# Minibinder variants against an RCK N-terminal domain-containing protein

The target was an RCK N-terminal domain-containing protein from Candidatus Nanohaloarchaea.

Target sequence: MFETVAIGFATTTLIAHLVEDREQYIFDKIFSQYDLDSEKSYVPNDIENHVILAGYDWKTKDLEKVVDNDVIVADYSLERIQDAEEKDLPHVLADLHSDEAWEKLEVEKASVIVSAIDDSKLVHKIEGLDVEAEKIVLTSDSDEVRDELREMLSEALK

Starting binder: SSSFENYSLEEKKSYIFLVMRAILLHLRERLGIPEKDIPEIVNLMLEEVSDEEIEIMAKAIKEKTREAKEKFLMIMVRALAKVEEKLAQ

The two are predicted to dock like this:
């Protein structure tokens, strides 16, 4: 909340950038990267008992290597989804606040949901999901977070 | 054919979320917005966008004409101004 209040001059800055020719190039690129007719997701048929990694960043990368379960990466950042794609992982690019994202993830068949994204609305969304999957939510930026997630995930999969 | 025409209003909002987030992320340092706050700001902006405006923004993502993209960006500006005004209260 405090950090959100700090956007007091954001609108003036956005207006100034909308008229600059160099920004138009970047905006055109963004519009093309989120082309709604292109597939930015891949989920195997009949996936079940899988681990959903909500967020694929420094906290959660390589968690897929310590489990035998299938893993799906979910993120609303294209760059993080591309990282998952480069590692040949199943992935879904979606607004994770939506029910549709979790339907694409086959959440009803998942064993564990791991989330490290510091997004309070997303945390509430995940905690409110009425599913059998265990929910591991840890948004800390501490150096211990990777080890904590690894330990919690290992315990959940016993 | 385009599956987007069959999308519900909520599905359209989800794609608009992704595009708006990407635009704010690009501008974040100049806007003074920490990256971690961007999803919340976009969600608040979407609360200020009417169903008619959602349709205009979704059309812009599909059609990608200069005019449509300009309408998208102007709706963003107005929505951000509304969020800014409400947070200042």
């Amino acid at each position: 909340m405090f950090e959100t209040v700090a956007i007091g001059f954001a609108t003036t800055t956005l207006i100034a950038h909308l008229v600059e020719d160099r920004e138009q190039y970047i905006f055109d690129k963004i519009f093309s990267q989120y082309d709604l007719d292109s597939e930015k997701s891949y989920v195997p048929n009949d996936i079940e008992n899988h681990v959903i990694l909500a967020g694929y960043d420094w906290k959660t990368k390589d968690l897929e290597k310590v489990v035998d379960n299938d893993v799906i990466v979910a993120d609303y950042s294209l760059e993080r989804i591309q990282d998952a794609e480069e590692k040949d992982l199943p992935h879904v690019l979606a607004d994770l606040h939506s029910d549709e994202a979790w339907e694409k993830l086959e959440v009803e068949k998942a064993s564990v949901i791991v989330s490290a994204i510091d997004d309070s609305k997303l945390v509430h969304k995940i905690e409110g999901l009425d599913v059998e999957a265990e929910k591991i939510v840890l948004t800390s930026d501490s150096d211990e977070v990777r080890d904590e997630l690894r330990e919690m995930l290992s315990e959940a999969l016993k | 054919s385009s599956s987007f025409e069959n999308y519900s209003l909520e599905e359209k909002k989800s794609y608009i979320f992704l595009v708006m987030r990407a635009i704010l992320l690009h501008l974040r340092e100049r806007l003074g917005i920490p990256e971690k706050d961007i999803p919340e700001i976009v969600n608040l902006m979407l609360e200020e966008v009417s169903d008619e405006e959602i349709e205009i923004m979704a059309k812009a993502i599909k059609e990608k004409t200069r005019e449509a993209k300009e309408k998208f960006l102007m709706i963003m500006v107005r929505a951000l101004a509304k969020v800014e005004e409400k947070l200042a209260q």

All structures and binding effects described here are computed predictions, not measurements.

## F4->V/A22->Y/K64->N

This variant was predicted to be strongly deleterious, and it could not be placed reliably on the target. In the starting binder, loop residues F4 and K64 had met target L36 and D35, the latter through a salt bridge. A22, in helix 1, had fitted against target I30 and Y34, where a tyrosine may be too large.

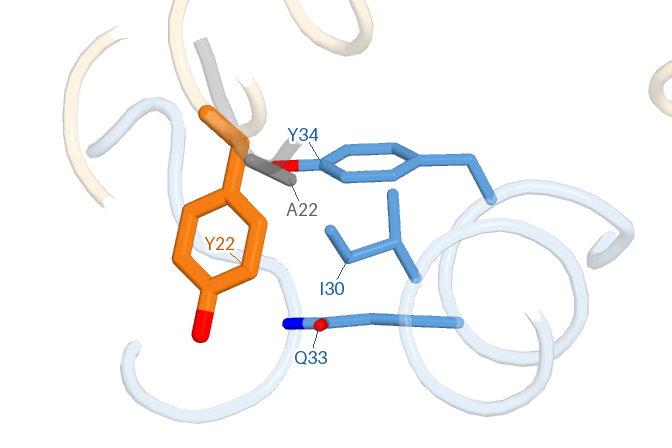
A22->Y near target I30 and Y34, with the old side chain gray, the new one orange and target residues blue. Each close-up shows one of several predicted models, with close polar atoms joined by dashes; the description keeps to bonds found in a majority of the models.

## I23->A/L27->M/R30->G/L73->F

Computed binding went down. In helix 1, A23 gave up the isoleucine's close fit against target F27 and I30, and M27 also left F27. Glycine at 30 lost the salt bridge to target E23, making a backbone hydrogen bond to T13 instead. F73, in helix 4, reached further across the target, adding L14 and E23, but apparently did not compensate.

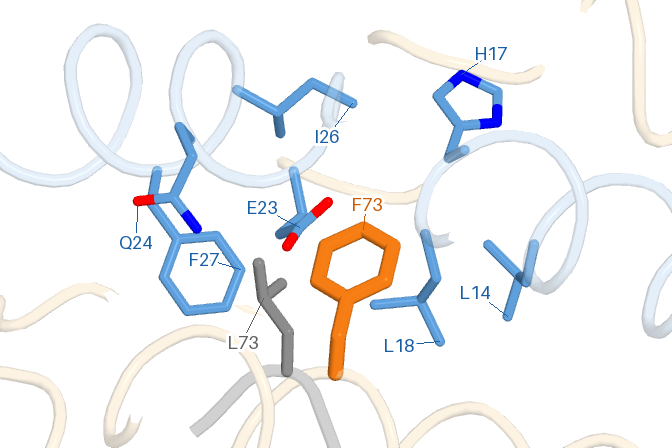
L73->F among target L14, L18, E23 and F27.

## L31->M/P34->N/A60->I

These swaps were predicted to destabilize the complex. Binder M31 met target A10 and T13, as leucine had, while N34 and I60 had no lasting partners on the target. Elsewhere, binder I61 slipped off target L36, and A81 off T11. The swapped residues' own contacts offered little explanation.

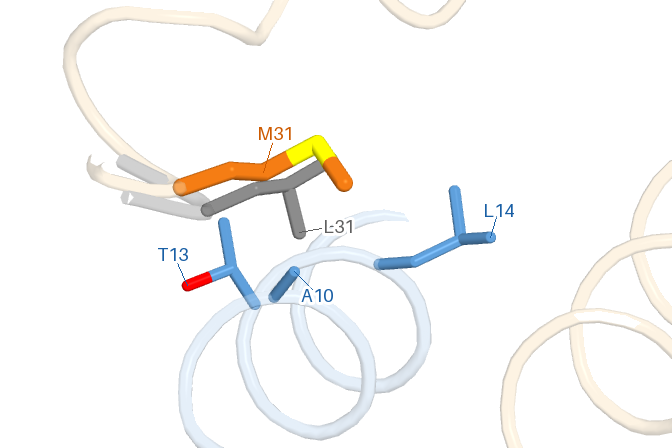
L31->M beside target A10, T13 and L14.

## E11->P/L18->V/K36->R/N43->D

Predicted affinity decreased sharply, and no dependable binding mode emerged. Binder L18 had rested against target Y34, Y76 and A94, which a shorter valine might struggle to reach. Proline at 11 risked distorting helix 1. In helix 2, the swaps altered a salt-bridge partner of target E3 and a residue lying against K121.

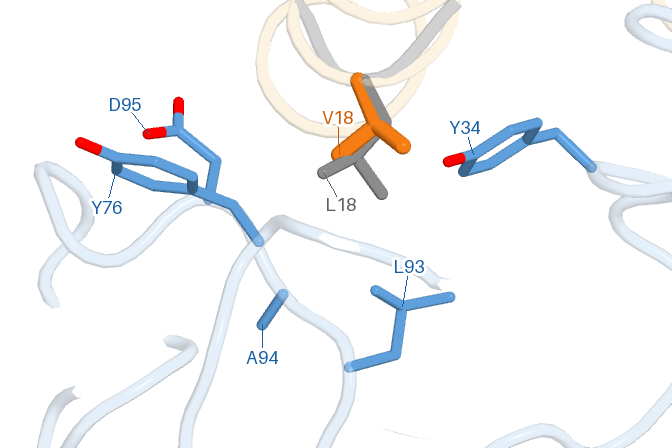
L18->V near target Y34, Y76 and A94, with the variant superimposed on the earlier design's pose.

## Y15->N/P39->G/N43->R/K59->R

The variant was predicted to bind worse. Binder R43 formed salt bridges with target D95 and D119, and N15 hydrogen-bonded to the Y34 backbone. However, G39 lost the proline's contact with target Y76, and binder F17 came away from H97. R59 stayed off the interface. The new polar bonds may not have repaid the lost packing.

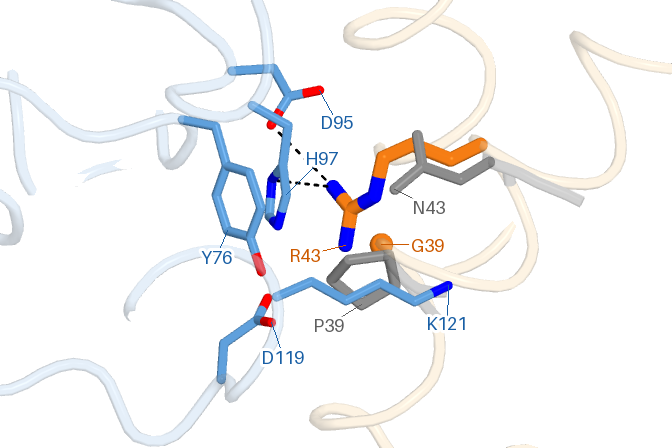
N43->R and P39->G near target Y76, D95, H97 and D119.

## R30->H/I33->Y/D37->N/N43->T

This combination was predicted to be deleterious. Binder R30 had bonded to both H17 and E23 of the target, whereas the shorter, mostly uncharged histidine held neither. Loop residue Y33 found target A10, but in helix 2, N37 made no lasting contact and T43 only grazed H97 and K121.

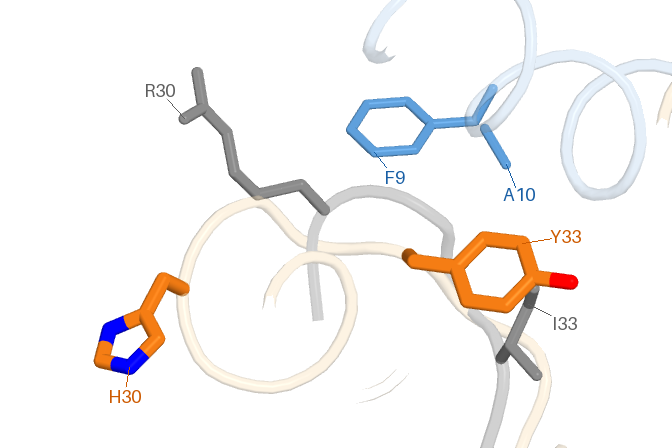
R30->H and I33->Y with target F9 and A10, the old binder superimposed on the new pose.

## L27->Q/R30->Q/P34->L/L87->V

Computed binding went down steeply. Binder Q27 put a polar amide against target L14 and F27, probably a poor match for those nonpolar side chains. Q30 lay against target T13, without the arginine's bonds to H17 and E23. Loop residue L34 skimmed target T4, and V87, late in helix 4, met F2 and I7.

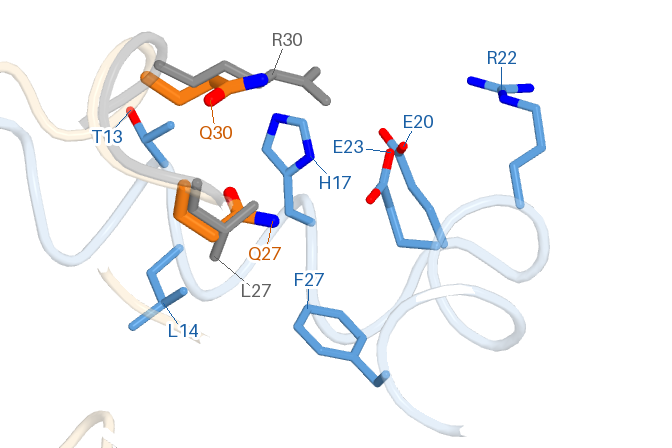
L27->Q and R30->Q near target T13, L14, H17, E23 and F27.

## H26->Y/R30->K/P39->G

A large decrease in affinity was predicted. Binder Y26 preserved the histidine's hydrogen bond to target E23 and its contact with I26. K30 still leaned on target H17 but bonded to neither it nor E23, and G39 let go of Y76. Those losses looked more suspect than the tyrosine, though none was tested alone.

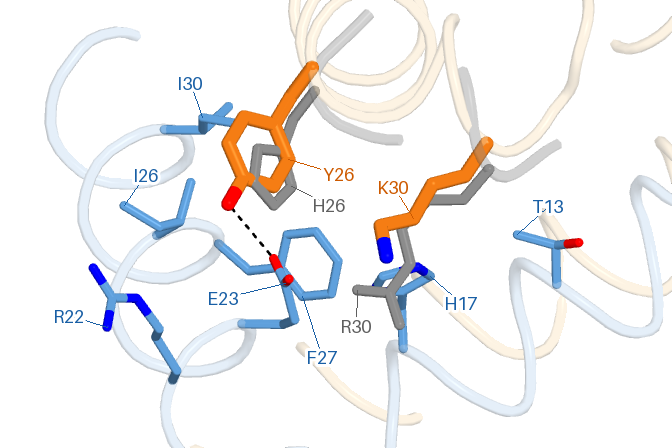
H26->Y and R30->K near target H17, E23 and I26.

## Y7->F/K64->Q/R66->Q

Predicted affinity increased, and this variant replaced the starting design as the incumbent. Binder F7 settled against target L36, which tyrosine had only brushed. Q64, in the loop before helix 4, traded a salt bridge with target D35 for contact with F31 and a hydrogen bond to its backbone. Q66 came just within reach of target Q24 and D28. A closer fit around the hydrophobic F31 and L36 was a plausible source of the gain.

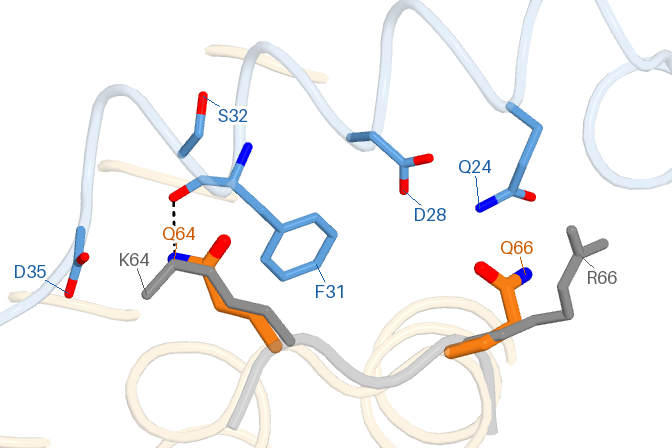
K64->Q and R66->Q near target Q24, D28, F31 and D35.

## E11->S/F17->E/F72->M/L87->I

These swaps were predicted to destabilize the complex severely, leaving its geometry uncertain. The incumbent's F17 had lain against target Y76, D95 and H97, so glutamate would remove an aromatic ring and bring negative charge toward an aspartate. Binder F72 and L87 had covered target F31 and F2. Removing the charge of binder E11, close to target E100, brought no rescue.

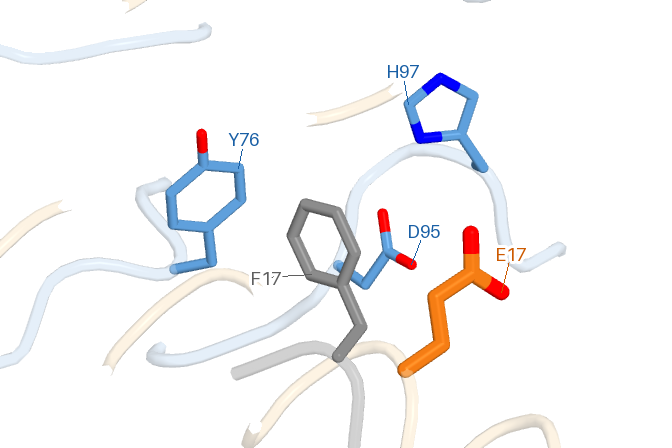
F17->E near target Y76, D95 and H97.

## I41->V/I61->V/F72->N/E84->H

The variant was predicted to bind far worse and had no credible docked arrangement. Binder I61 and F72 had both enclosed target F31, so shortening one and making the other polar probably weakened that cluster. I41 had touched target F2, while E84 had hydrogen-bonded to T11.

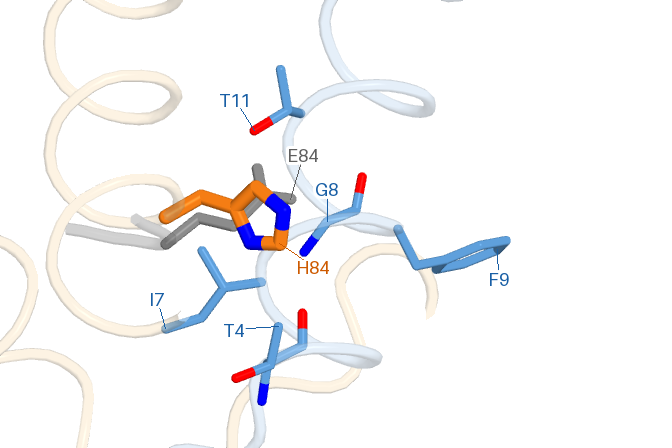
E84->H near target I7, G8 and T11.

## E11->L/I23->M/P39->A

Computed binding fell far below the incumbent's. Binder L11 met target A94, and M23 added F31 to the isoleucine's partners. But A39 lost target Y76, and the unchanged binder F17 detached from Y76, D95 and H97. Separation from this patch could account for the drop.

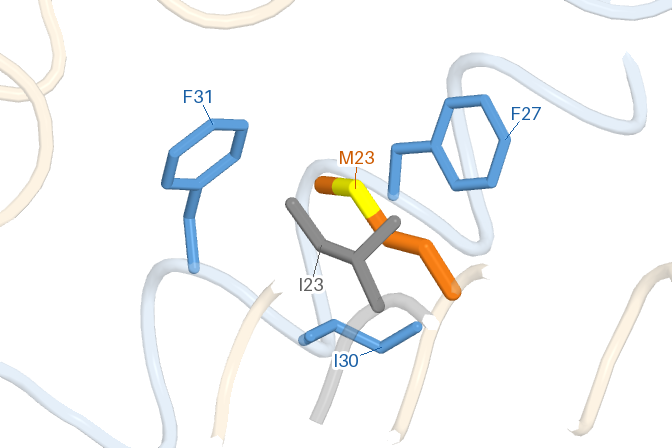
I23->M against target F27, I30 and F31.

## I23->M/R30->K/E40->R

The prediction was strongly deleterious. Binder M23 again reached target F31, and this time K30 kept the salt bridge to E23, so a broken ion pair there was not the explanation. In helix 2, R40 lost the glutamate's contact with target F2. Binder I41 and L87 also left F2, and N43 left K121, suggesting that this side of the interface had loosened.

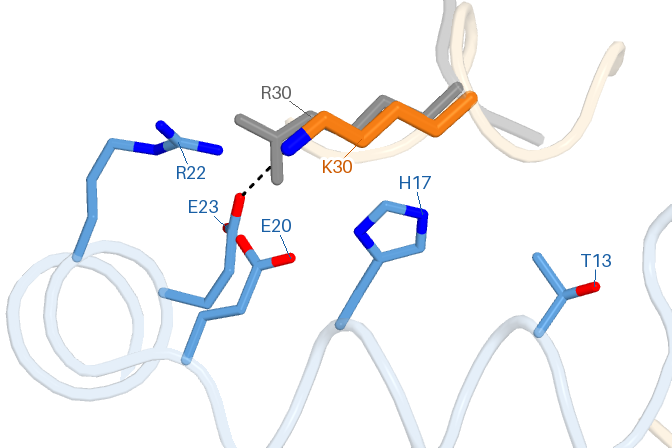
R30->K near target H17, R22 and E23.

## E10->A/S14->N/N43->S/I54->V

This set was predicted to be beneficial and became the incumbent, retaining F7, Q64 and Q66. Binder A10 sat against target E100, with one fewer negative charge near that acidic residue. N14 touched target A94 and hydrogen-bonded to the D95 backbone. The small S43 fitted against target H97 and K121, hydrogen-bonding to the lysine, while V54 stayed outside the interface. Short polar side chains seemed to suit this region, although the credit could not be divided.

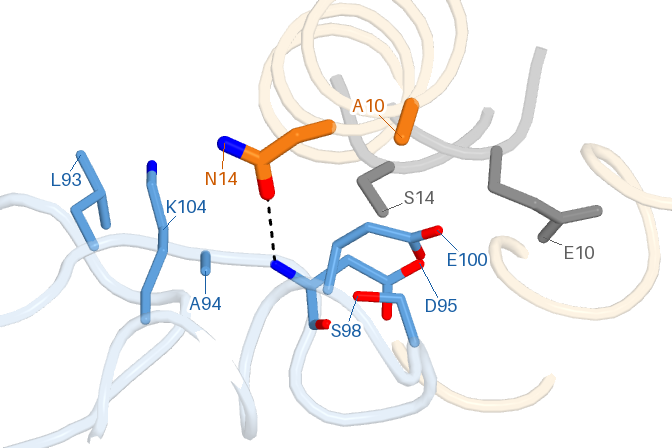
S14->N and E10->A near target A94, D95 and E100.

## D37->S/S43->R/A60->S/L80->E

Predicted affinity decreased markedly. Binder R43 again paired with target D95 and D119, and F17 again lost H97, hinting that the arginine competed for that space. In helix 4, E80 hydrogen-bonded to target T11 but placed a charge against F9 and L14, where burial would probably be costly. S37 dropped its contact with target F2, and S60 remained marginal to F31.

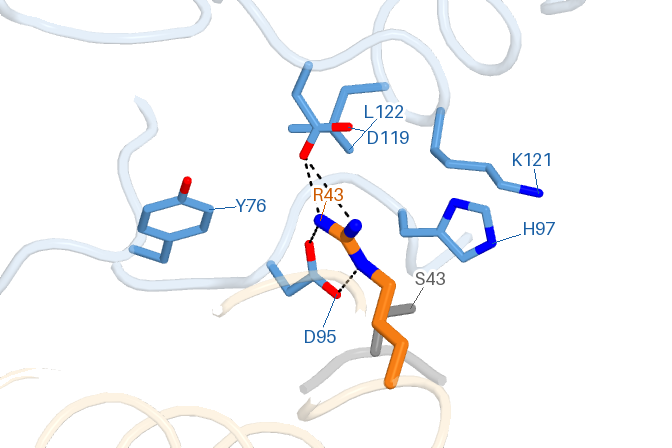
S43->R near target D95, H97, D119 and K121.

## Y15->E/G32->S/K36->M/E84->Q

These swaps were predicted to be roughly neutral, and the incumbent was kept. Binder E15 held target L36 but lost Y34. Q84 stayed against target I7 and G8 without the glutamate's hydrogen bonds to A10 and T11. S32 and M36 remained peripheral. Either the lost contacts mattered little, or gains such as binder L18 returning to target A94 offset them.

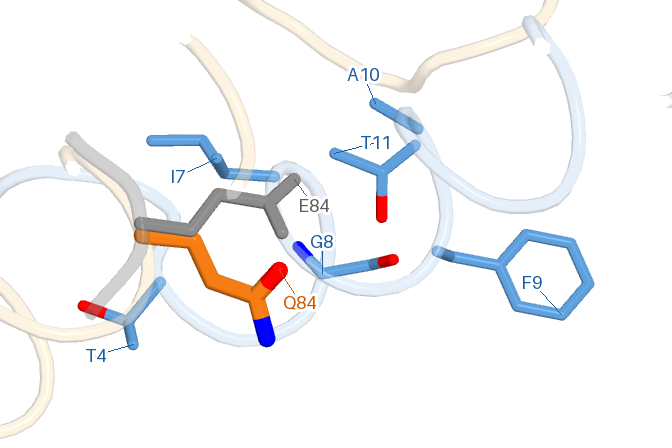
E84->Q near target I7, G8, A10 and T11.

## S2->R/H26->Y/V77->A

Computed binding was essentially unchanged, so none of these swaps was carried forward. Binder Y26 kept the hydrogen bond to target E23 and extended to F27. A77, in helix 4, lost the valine's contacts with target L14, I15 and L18, while R2 only grazed D37. Tyrosine at 26 thus appeared tolerable, though its gain may have masked a cost at 77.

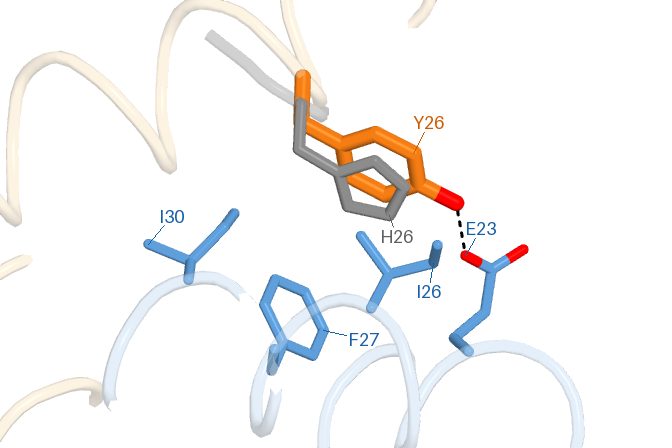
H26->Y beside target E23, I26 and F27.

## Final design

The best design carried Y7->F/E10->A/S14->N/N43->S/I54->V/K64->Q/R66->Q. It was predicted to bind far better than the start, with a confidently modelled interface.

Final binder: SSSFENFSLAEKKNYIFLVMRAILLHLRERLGIPEKDIPEIVSLMLEEVSDEEVEIMAKAIKEQTQEAKEKFLMIMVRALAKVEEKLAQ

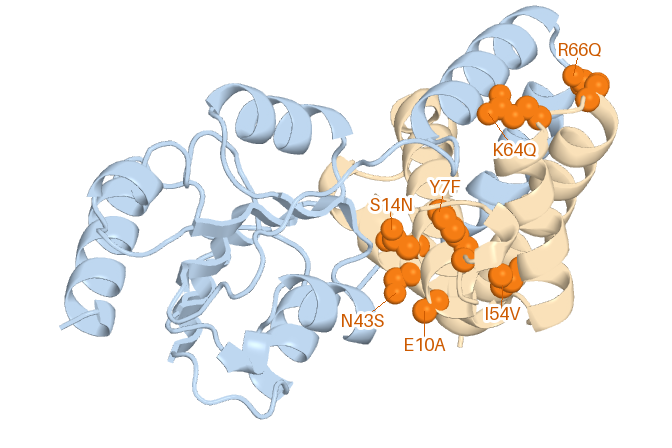
The final complex, with the target pale blue, the binder pale orange and side chains differing from the start as orange spheres.

## What the predictions favor

Because swaps always came in groups, these preferences are inferences. The predictions favor broad hydrophobic coverage. Binder L18, V19, I23 and L27 lay along target F27, I30, F31 and Y34, supported by I61, F72 and L73, with F4 and F7 against target L36. Binder F17 and P39 flanked target Y76, and L31 and L80 covered target A10 and L14. A small residue at binder position 22 appears to suit the fit against target I30.

At the edges, the predictions favor uncharged hydrogen-bonding residues: binder N14 at the target D95 backbone, S43 at K121 and Q64 at the F31 backbone. Near target E23, they favor histidine or tyrosine at binder position 26 and arginine at 30; every variant replacing that arginine was predicted to bind worse. Binder positions 15, 77 and 84 showed some latitude.

Changes to avoid include polar or charged residues at binder positions 17, 27, 72 and 80, shrinking L18, replacing P39 with glycine or alanine, and methionine at 23. Arginine at 43 was also disfavored: it made new salt bridges, yet both variants carrying it lost neighbouring packing and predicted affinity.